# A minibinder on the strand edge of a LytTR family protein

The binder covered the edge of a β-strand and an adjoining hydrophobic patch on its target, a putative LytTR family DNA-binding protein from *Flavihumibacter petaseus*. The strand offered backbone hydrogen bonds, while the patch presented aliphatic and aromatic side chains. All structures and effects described here were computed, and none was confirmed by experiment.

Target sequence: MENETIMQIDQIWVRKRGSLIPVPVMAIQYISVVNQHCMIHAGEFTLQVRYNLGTLQEWLPNDVFFRVHRKYVVNAKFVTTLRRNSVNIGEMQFPLSRANRRRLFEVLSQNRIGRRRRKASKPGLGA

Starting sequence of the 83-residue binder: MKYDEIAIMSDKDGNELATIYLNEDDKDKELQIRYANGEIETYRVGDNPKDAFFPALVFVAAGGDPKKLKEALKDFDMSRRVR

In silico complex, binder last:
Amino acid sequence: MENETIMQIDQIWVRKRGSLIPVPVMAIQYISVVNQHCMIHAGEFTLQVRYNLGTLQEWLPNDVFFRVHRKYVVNAKFVTTLRRNSVNIGEMQFPLSRANRRRLFEVLSQNRIGRRRRKASKPGLGA
Amino acid sequence: MKYDEIAIMSDKDGNELATIYLNEDDKDKELQIRYANGEIETYRVGDNPKDAFFPALVFVAAGGDPKKLKEALKDFDMSRRVR
Repeated sequence: MENETIMQIDQIWVRKRGSLIPVPVMAIQYISVVNQHCMIHAGEFTLQVRYNLGTLQEWLPNDVFFRVHRKYVVNAKFVTTLRRNSVNIGEMQFPLSRANRRRLFEVLSQNRIGRRRRKASKPGLGA
Repeated sequence: MKYDEIAIMSDKDGNELATIYLNEDDKDKELQIRYANGEIETYRVGDNPKDAFFPALVFVAAGGDPKKLKEALKDFDMSRRVR
């Protein structure tokens, strides 16, 4: 029973304070729109839901899930490759507009080089 | 009671494993999961649409197994019913 004041804690029941990402939500790799249906892809399963992509995006953490295209939202934690006009989750490739690329790149750069301030020999900065 | 379909769960091969319904006509909303094997489970949920949607996500994460769903819902904290 991990009843920490964080995780799973204050609004959606399994979420921690400040972070609203339940374990099942973190398993979502991407969401797509196909024939006017939203398809949530998580692990080996697909969930077709009646909610539109904008609504789902509002319910999901916006520092984790990014709208990369009008038909796609991706979980940045699963992104493996960022290209000029696309983004990959493993072998899955998604179109990426220039406007959305900038935002996604900023988040991935923070996470990817999260120790950027840990610069070589900077006095008193790192450590 | 009138249930509206809010989600369909499929495996990687496209086989439907369950259909998820939400009854929004009552003040006590209910989420009903109808499994492909004919079993039906009903859960009481809150008034917020996210309360119905996230239990469906837990079901997806549990792989559509009713026993795994119940175990995942304990971890998802539905068993404690924050309401």

Residues belong to the binder unless marked as the target's. Along the first strand and the following loop, I6, I8, S10 and K12 made backbone hydrogen bonds to target R50, Q48, T46 and E44, respectively. The first helix lay across the patch, reaching from target W59 to target P24. Each design was made from, and compared with, the best sequence so far, called the parent sequence.

## The first helix and outlying loops

The first design, F59L, changed a helix residue with no steady target contact. The predicted effect was positive, and the substitution was kept. Leucine made no steady contact either, so the interface offered no direct explanation.

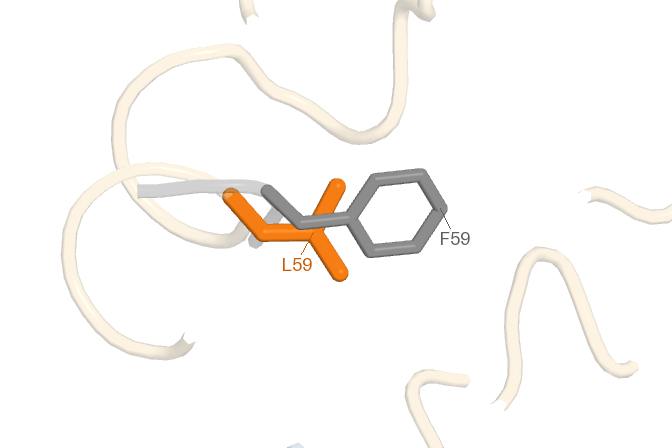
F59L, with the old side chain in gray and the new in orange; target residues, blue in other close-ups, were too distant to draw. Each close-up shows one of several predicted models, with close polar atoms joined by dashes; the text counts only contacts that most of the models share.

F76Y added a hydroxyl to a loop residue that rested on target V14. It was predicted to be neutral, and the parent sequence stayed. The binder shifted and tyrosine found no steady partner, suggesting that the original contact contributed little.

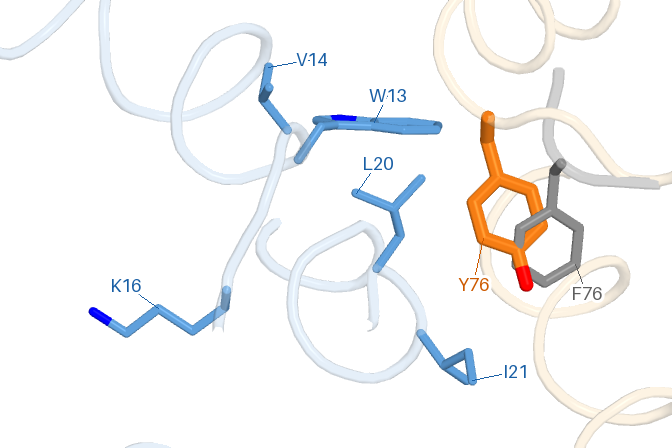
F76Y beside target W13, V14, K16, L20 and I21.

L57V shortened a helix residue lying against target I28, while G63L enlarged a loop residue that grazed target F45. Predicted affinity fell sharply, and the pair was discarded. The binder could no longer be placed reliably. Glycine permits backbone angles that leucine disfavors, so loop strain was one possible cause, although the substitutions were not tested separately.

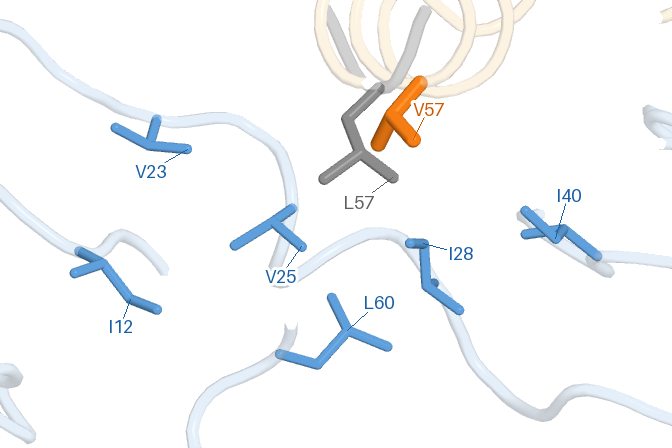
L57V among target V23, V25, I28 and I40.

In the next design, F53Y altered the helix ring seated against target I40, L56 and W59. Computed binding went down, so phenylalanine stayed. In a shifted pose, tyrosine touched target V49, Y51 and W59 and hydrogen-bonded to the backbone of target R50, while P49 lost target W59. The hydroxyl's need for a polar partner may have drawn the ring out of its hydrophobic seat.

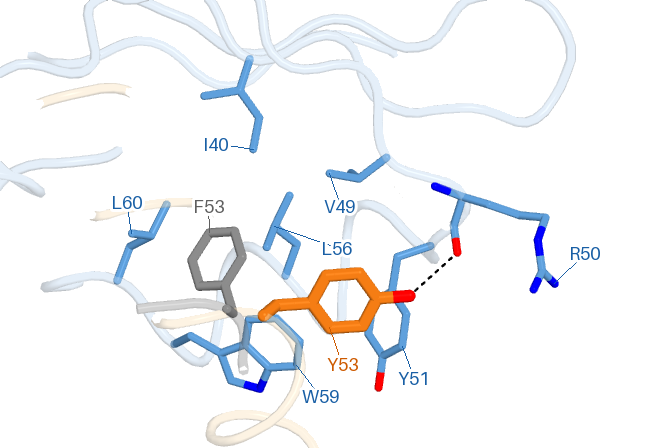
F53Y with target I40, V49, R50, Y51, L56 and W59.

## The paired strands and their hydrophobic face

M9L changed a strand residue lying on target F45 and L47, and M78F changed a loop residue without a steady partner. The pair was predicted to strengthen binding and entered the parent sequence. L9 kept the same contacts, and F78 gained none. The less flexible leucine may have been easier to order against the target, but either substitution could have been responsible.

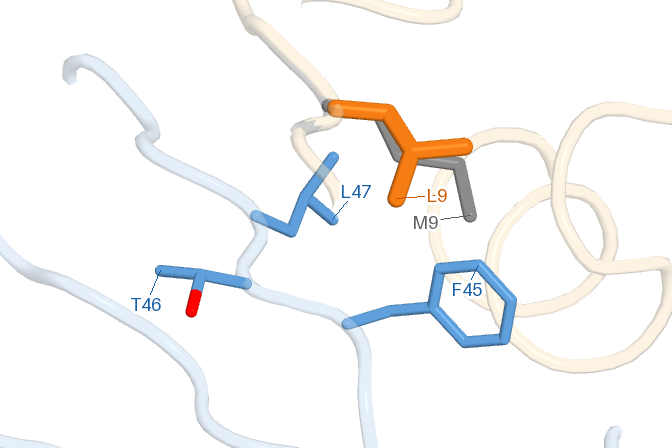
M9L beside target F45, T46 and L47.

E24R reversed a loop charge that had formed a salt bridge with target R50 at the start but had no steady contact in this parent sequence. With it came V60F, at a helix position touching target L47. The predicted effect was strongly negative, and neither was kept. R24 stayed free, while F60 reached target A42, F45 and L47 as the binder moved. The rigid ring may have been too bulky, or the new positive charge unfavorable near target R50.

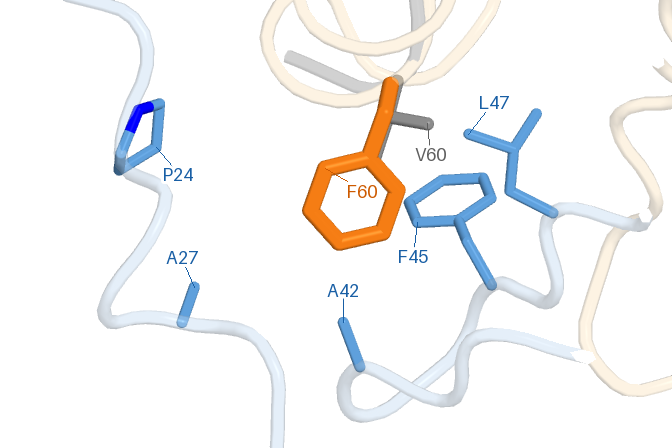
V60F near target A42, F45 and L47, with the old binder laid onto the new pose.

K12E changed the loop residue that lay against target E44 and bonded to its backbone; L59Y restored a ring at a helix position without steady contact. Computed binding dropped steeply, and the design was set aside. No reliable complex emerged. Repulsion between E12 and target E44 was plausible, though tyrosine could also have disturbed the binder's own packing.

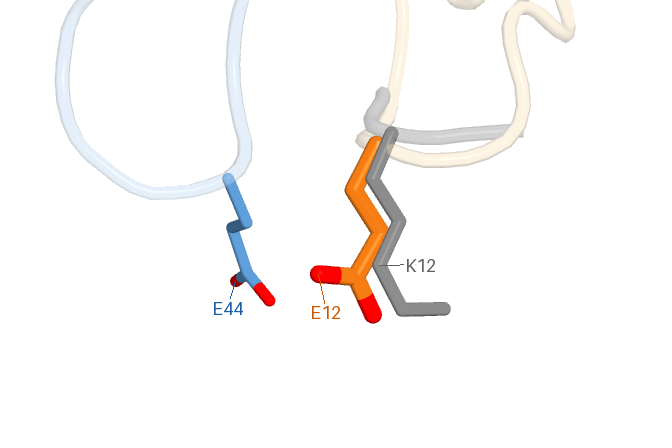
K12E beside target E44, with the variant laid onto the earlier pose.

A7Y enlarged a small strand residue facing target L47 and V49, together with R80W at a strand position lacking steady contact. This design was predicted to weaken binding greatly and was dropped. Y7 added target Y51 to its contacts, while W80 found no partner. The binder moved, with L57 gaining target V25 and F53 losing target Y51, so the tyrosine may have crowded the helix out of position.

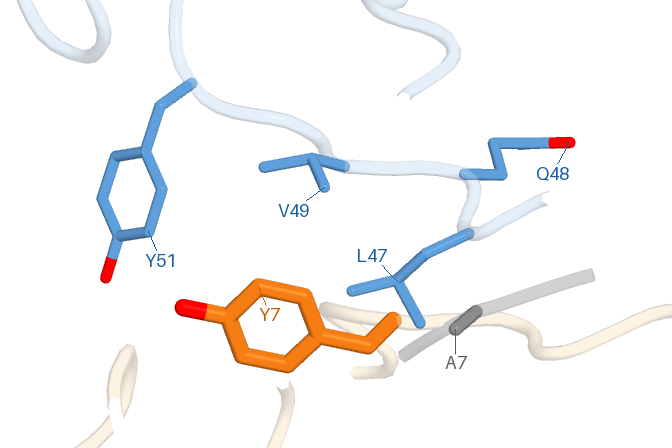
A7Y with target L47, Q48, V49 and Y51.

K27D, in a loop with no steady target contact, accompanied V60L, which lengthened the helix side chain touching target L47. Predicted affinity rose, and both were carried forward. D27 remained free, but in an adjusted pose L60 spread across target I40, A42, F45, T46 and L47, while L9 lost target F45. Leucine probably filled this surface better than valine, although its contribution was not isolated.

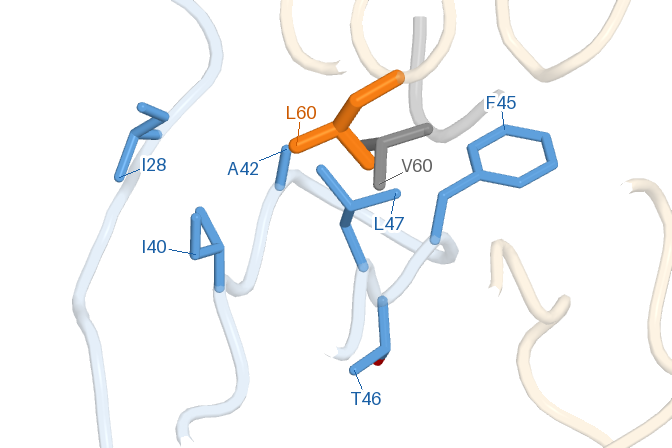
V60L against target I40, A42, F45, T46 and L47.

## The helix flank and the scaffold behind it

L57A trimmed the helix side chain now resting on target P24 and I28, and E30Y changed a strand residue without steady contact. The combination was predicted to be neutral and was not adopted. Y30 found no partner, and A57 only brushed target V25, I28 and L47. The binder resettled, however, bringing F54 onto target I21 and P22 and V58 onto target P24, which may have offset the lost leucine packing.

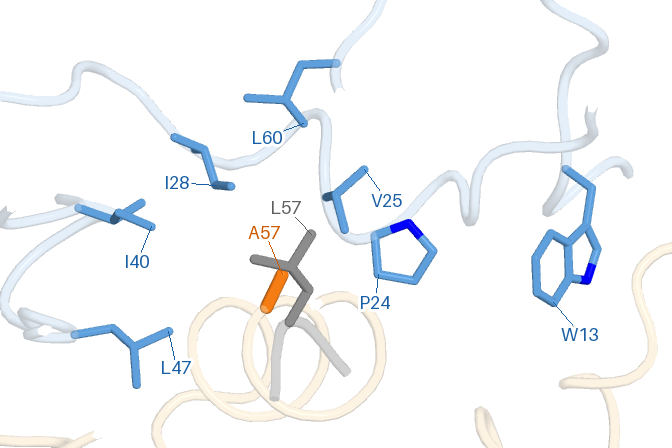
L57A, made alongside E30Y, near target P24, V25, I28 and L47.

V45L and L69F enlarged residues in the fourth strand and second helix, neither in steady contact with the target. Computed binding was essentially unchanged, leaving the parent sequence in place. Both stayed off the interface. Elsewhere, L57 exchanged target P24 for target V23 and F76 gained target I21, apparently to little net effect.

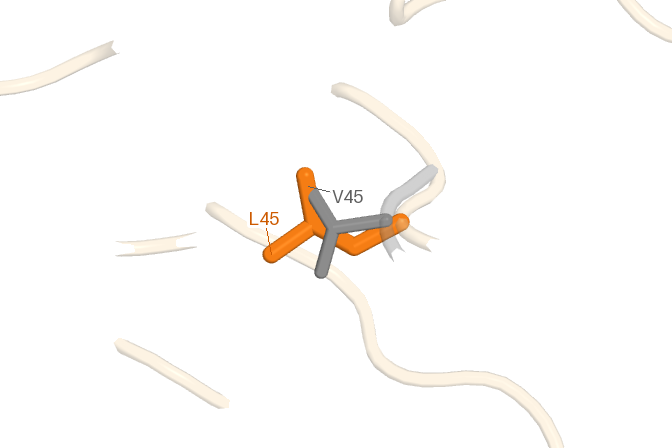
V45L, with the old binder laid onto the new pose and no target residue close enough to draw.

L57A then returned, again removing the leucine on target P24 and I28, this time with S79A at a strand position lacking steady contact. The pair was predicted to be beneficial and was retained. A57 again skimmed the surface, and A79 had no partner. As the binder shifted, V58 met target P22 and P24, and F78 met target P22. The contrast with the earlier L57A design suggested that the accompanying substitution mattered, perhaps through the binder's own fold.

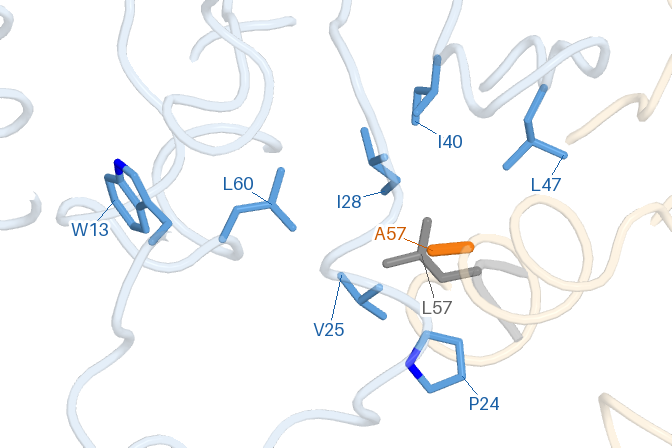
L57A, made alongside S79A, near target P24, V25, I28 and L47.

L22V shortened a second-strand residue that only just reached target R50. Predicted affinity held about level, and leucine stayed. Valine made no steady contact, implying that this marginal touch was dispensable.

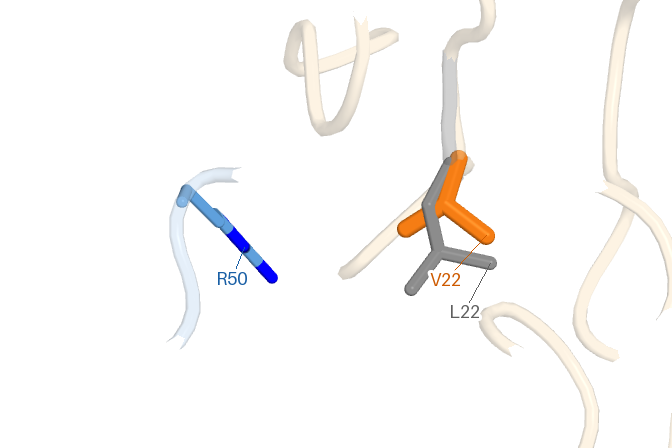
L22V near target R50.

## The hydrophobic patch around target W59

F53W enlarged the ring contacting target I40, Y51, L56 and W59, while F54I removed the neighboring ring from target I21 and P22. The design was predicted to be highly deleterious and was rejected. W53 held its contacts except target Y51, I54 had no steady partner, and V58, F76 and F78 all lost target P22. Either substitution could have loosened the packing around that proline.

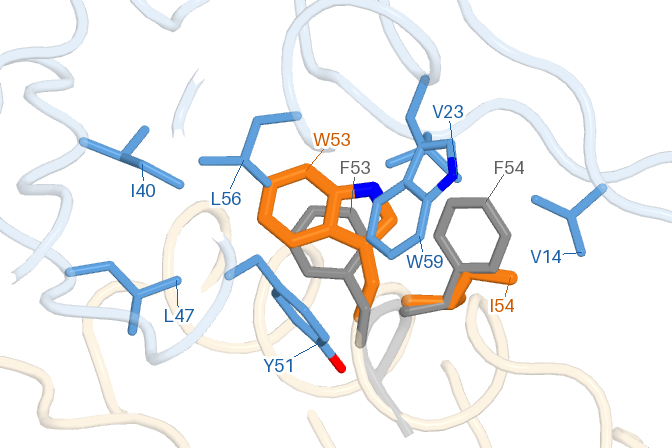
F53W and F54I near target I40, Y51, L56 and W59, with the old binder laid onto the new pose.

I20V trimmed a strand residue in slight contact with target L47, and K50F replaced a helix lysine lying on target W59. The predicted effect was negative, so the parent sequence stood. F50 still touched the tryptophan, but V20 had no steady contact, and V58 and F78 left target P22. Any benefit of pairing aromatic rings seemed insufficient to cover those losses.

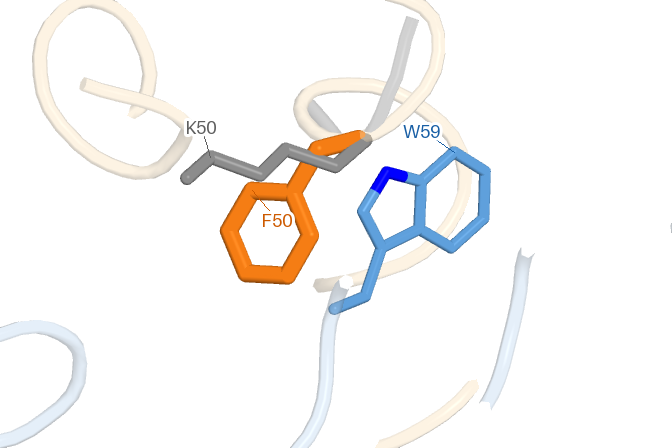
K50F beside target W59, with the old binder laid onto the new pose.

F53L replaced the ring seated among target I40, Y51, L56 and W59, and L60I moved the branch point of the side chain spanning target I40, A42, F45, T46 and L47. Computed binding went far down, and both were discarded. In the altered pose, L53 retained only target W59 and I60 only target A42. V58 and F78 also lost target P22, and A61 lost target P24. Both replacements were hydrophobic, so side-chain shape probably mattered, though their separate costs were unknown.

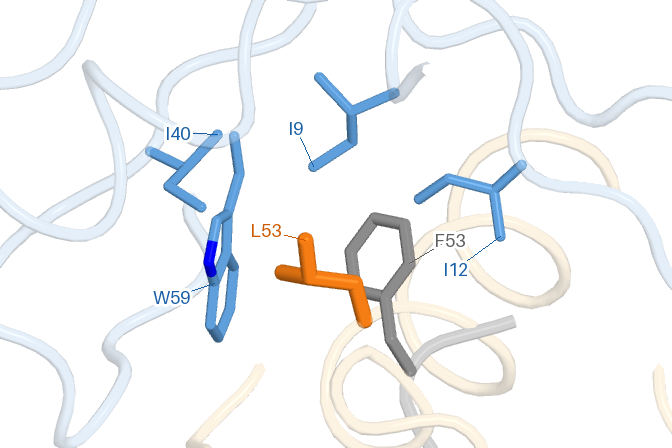
F53L with target I9, I12, I40 and W59, with the old binder laid onto the new pose.

## The strand edge around target Q48

A7K, made alone, put a long, charged side chain where alanine touched target L47. Predicted affinity fell steeply, and alanine was retained. The variant had no dependable bound pose. Taken with the A7Y design, this suggested that there was little room at this position, and burying a charge may have added to the cost.

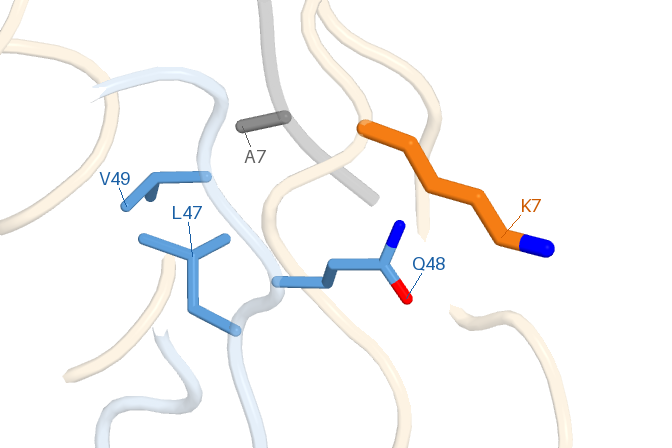
A7K near target L47, Q48 and V49, with the variant laid onto the earlier pose.

I8T changed a strand residue whose backbone bonded to target Q48, and A52R changed a helix residue that lightly touched target Y51. Together they were predicted to weaken binding and were not kept. Both contacts persisted, and E5 even gained a backbone hydrogen bond to target R50, so the contacts did not account for the decline.

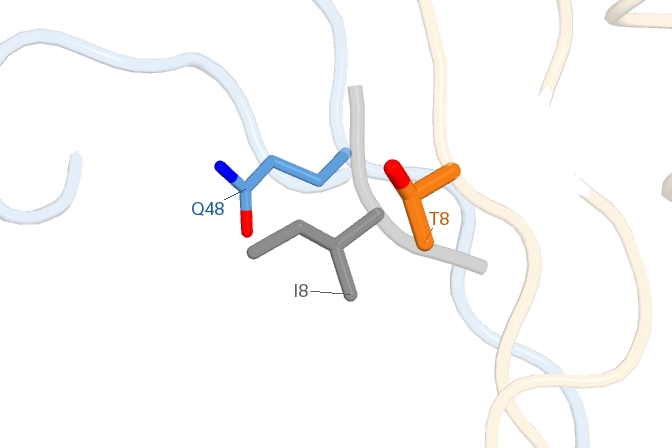
I8T beside target Q48.

I6E placed an acid where isoleucine both lay against target R50 and paired with its backbone, while F76W enlarged the loop ring now on target L20 and P22. The predicted effect was strongly negative, and the pair was dropped. E6 instead touched and hydrogen-bonded to target Y51, W76 moved to target V14, and V58 and F78 lost target P22. No salt bridge to target R50 appeared at E6. Frayed strand pairing, disrupted loop packing or both may have caused the loss.

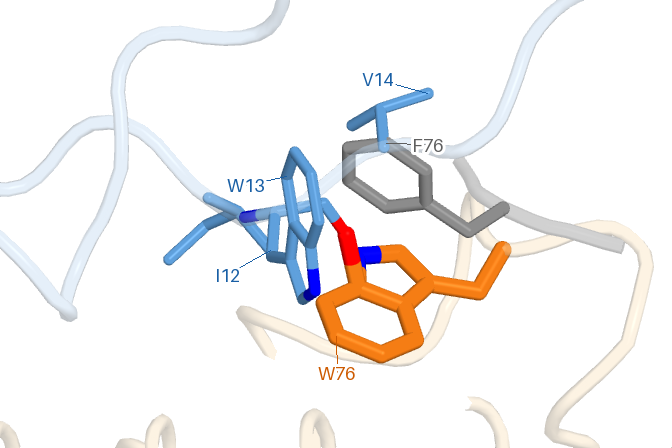
F76W near target I12, W13 and V14, with the old binder laid onto the new pose.

## The interface as a whole

The best design was the one that introduced L57A and S79A, having inherited F59L, M9L, M78F, K27D and V60L. Its interface was modelled with confidence, and its predicted binding was far better than that of the starting design.

Final sequence: MKYDEIAILSDKDGNELATIYLNEDDDDKELQIRYANGEIETYRVGDNPKDAFFPAAVLLAAGGDPKKLKEALKDFDFARRVR

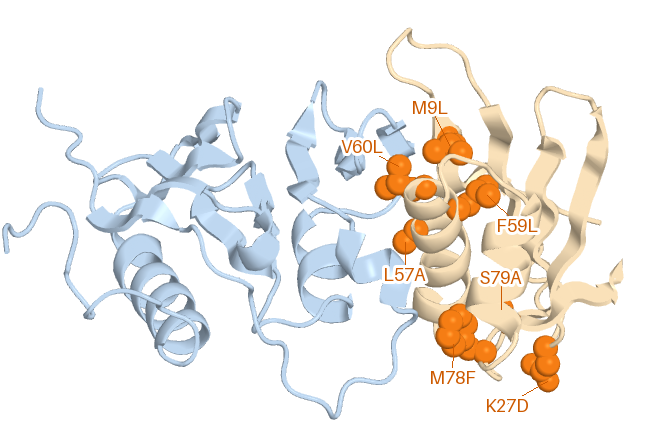
The final complex, with the target in pale blue, the binder in pale orange and side chains differing from the start as orange spheres.

The predictions favored a binder that paired its backbone at positions 6, 8, 10 and 12 with target R50, Q48, T46 and E44, with a small alanine at 7 and leucine at 9 against target L47. On the helix, they favored phenylalanine at 53 among target I40, Y51, L56 and W59, and leucine at 60 over target I40, F45 and L47. Hydrophobic F54, V58, F76 and F78 gathered around target P22, and alanine sufficed at 57. Position 59, where leucine was preferred to phenylalanine, mattered even without a steady contact.

The clearest changes to avoid, each tested alone, were lysine at 7 and tyrosine at 53. Paired substitutions argued less directly against a ring at 7, other replacements of F53 or F54, an aromatic or β-branched residue at 60, acids at 6 or 12, and loss of G63. Overall, the predictions favored intact strand pairing and closely fitted hydrophobic side chains over added bulk.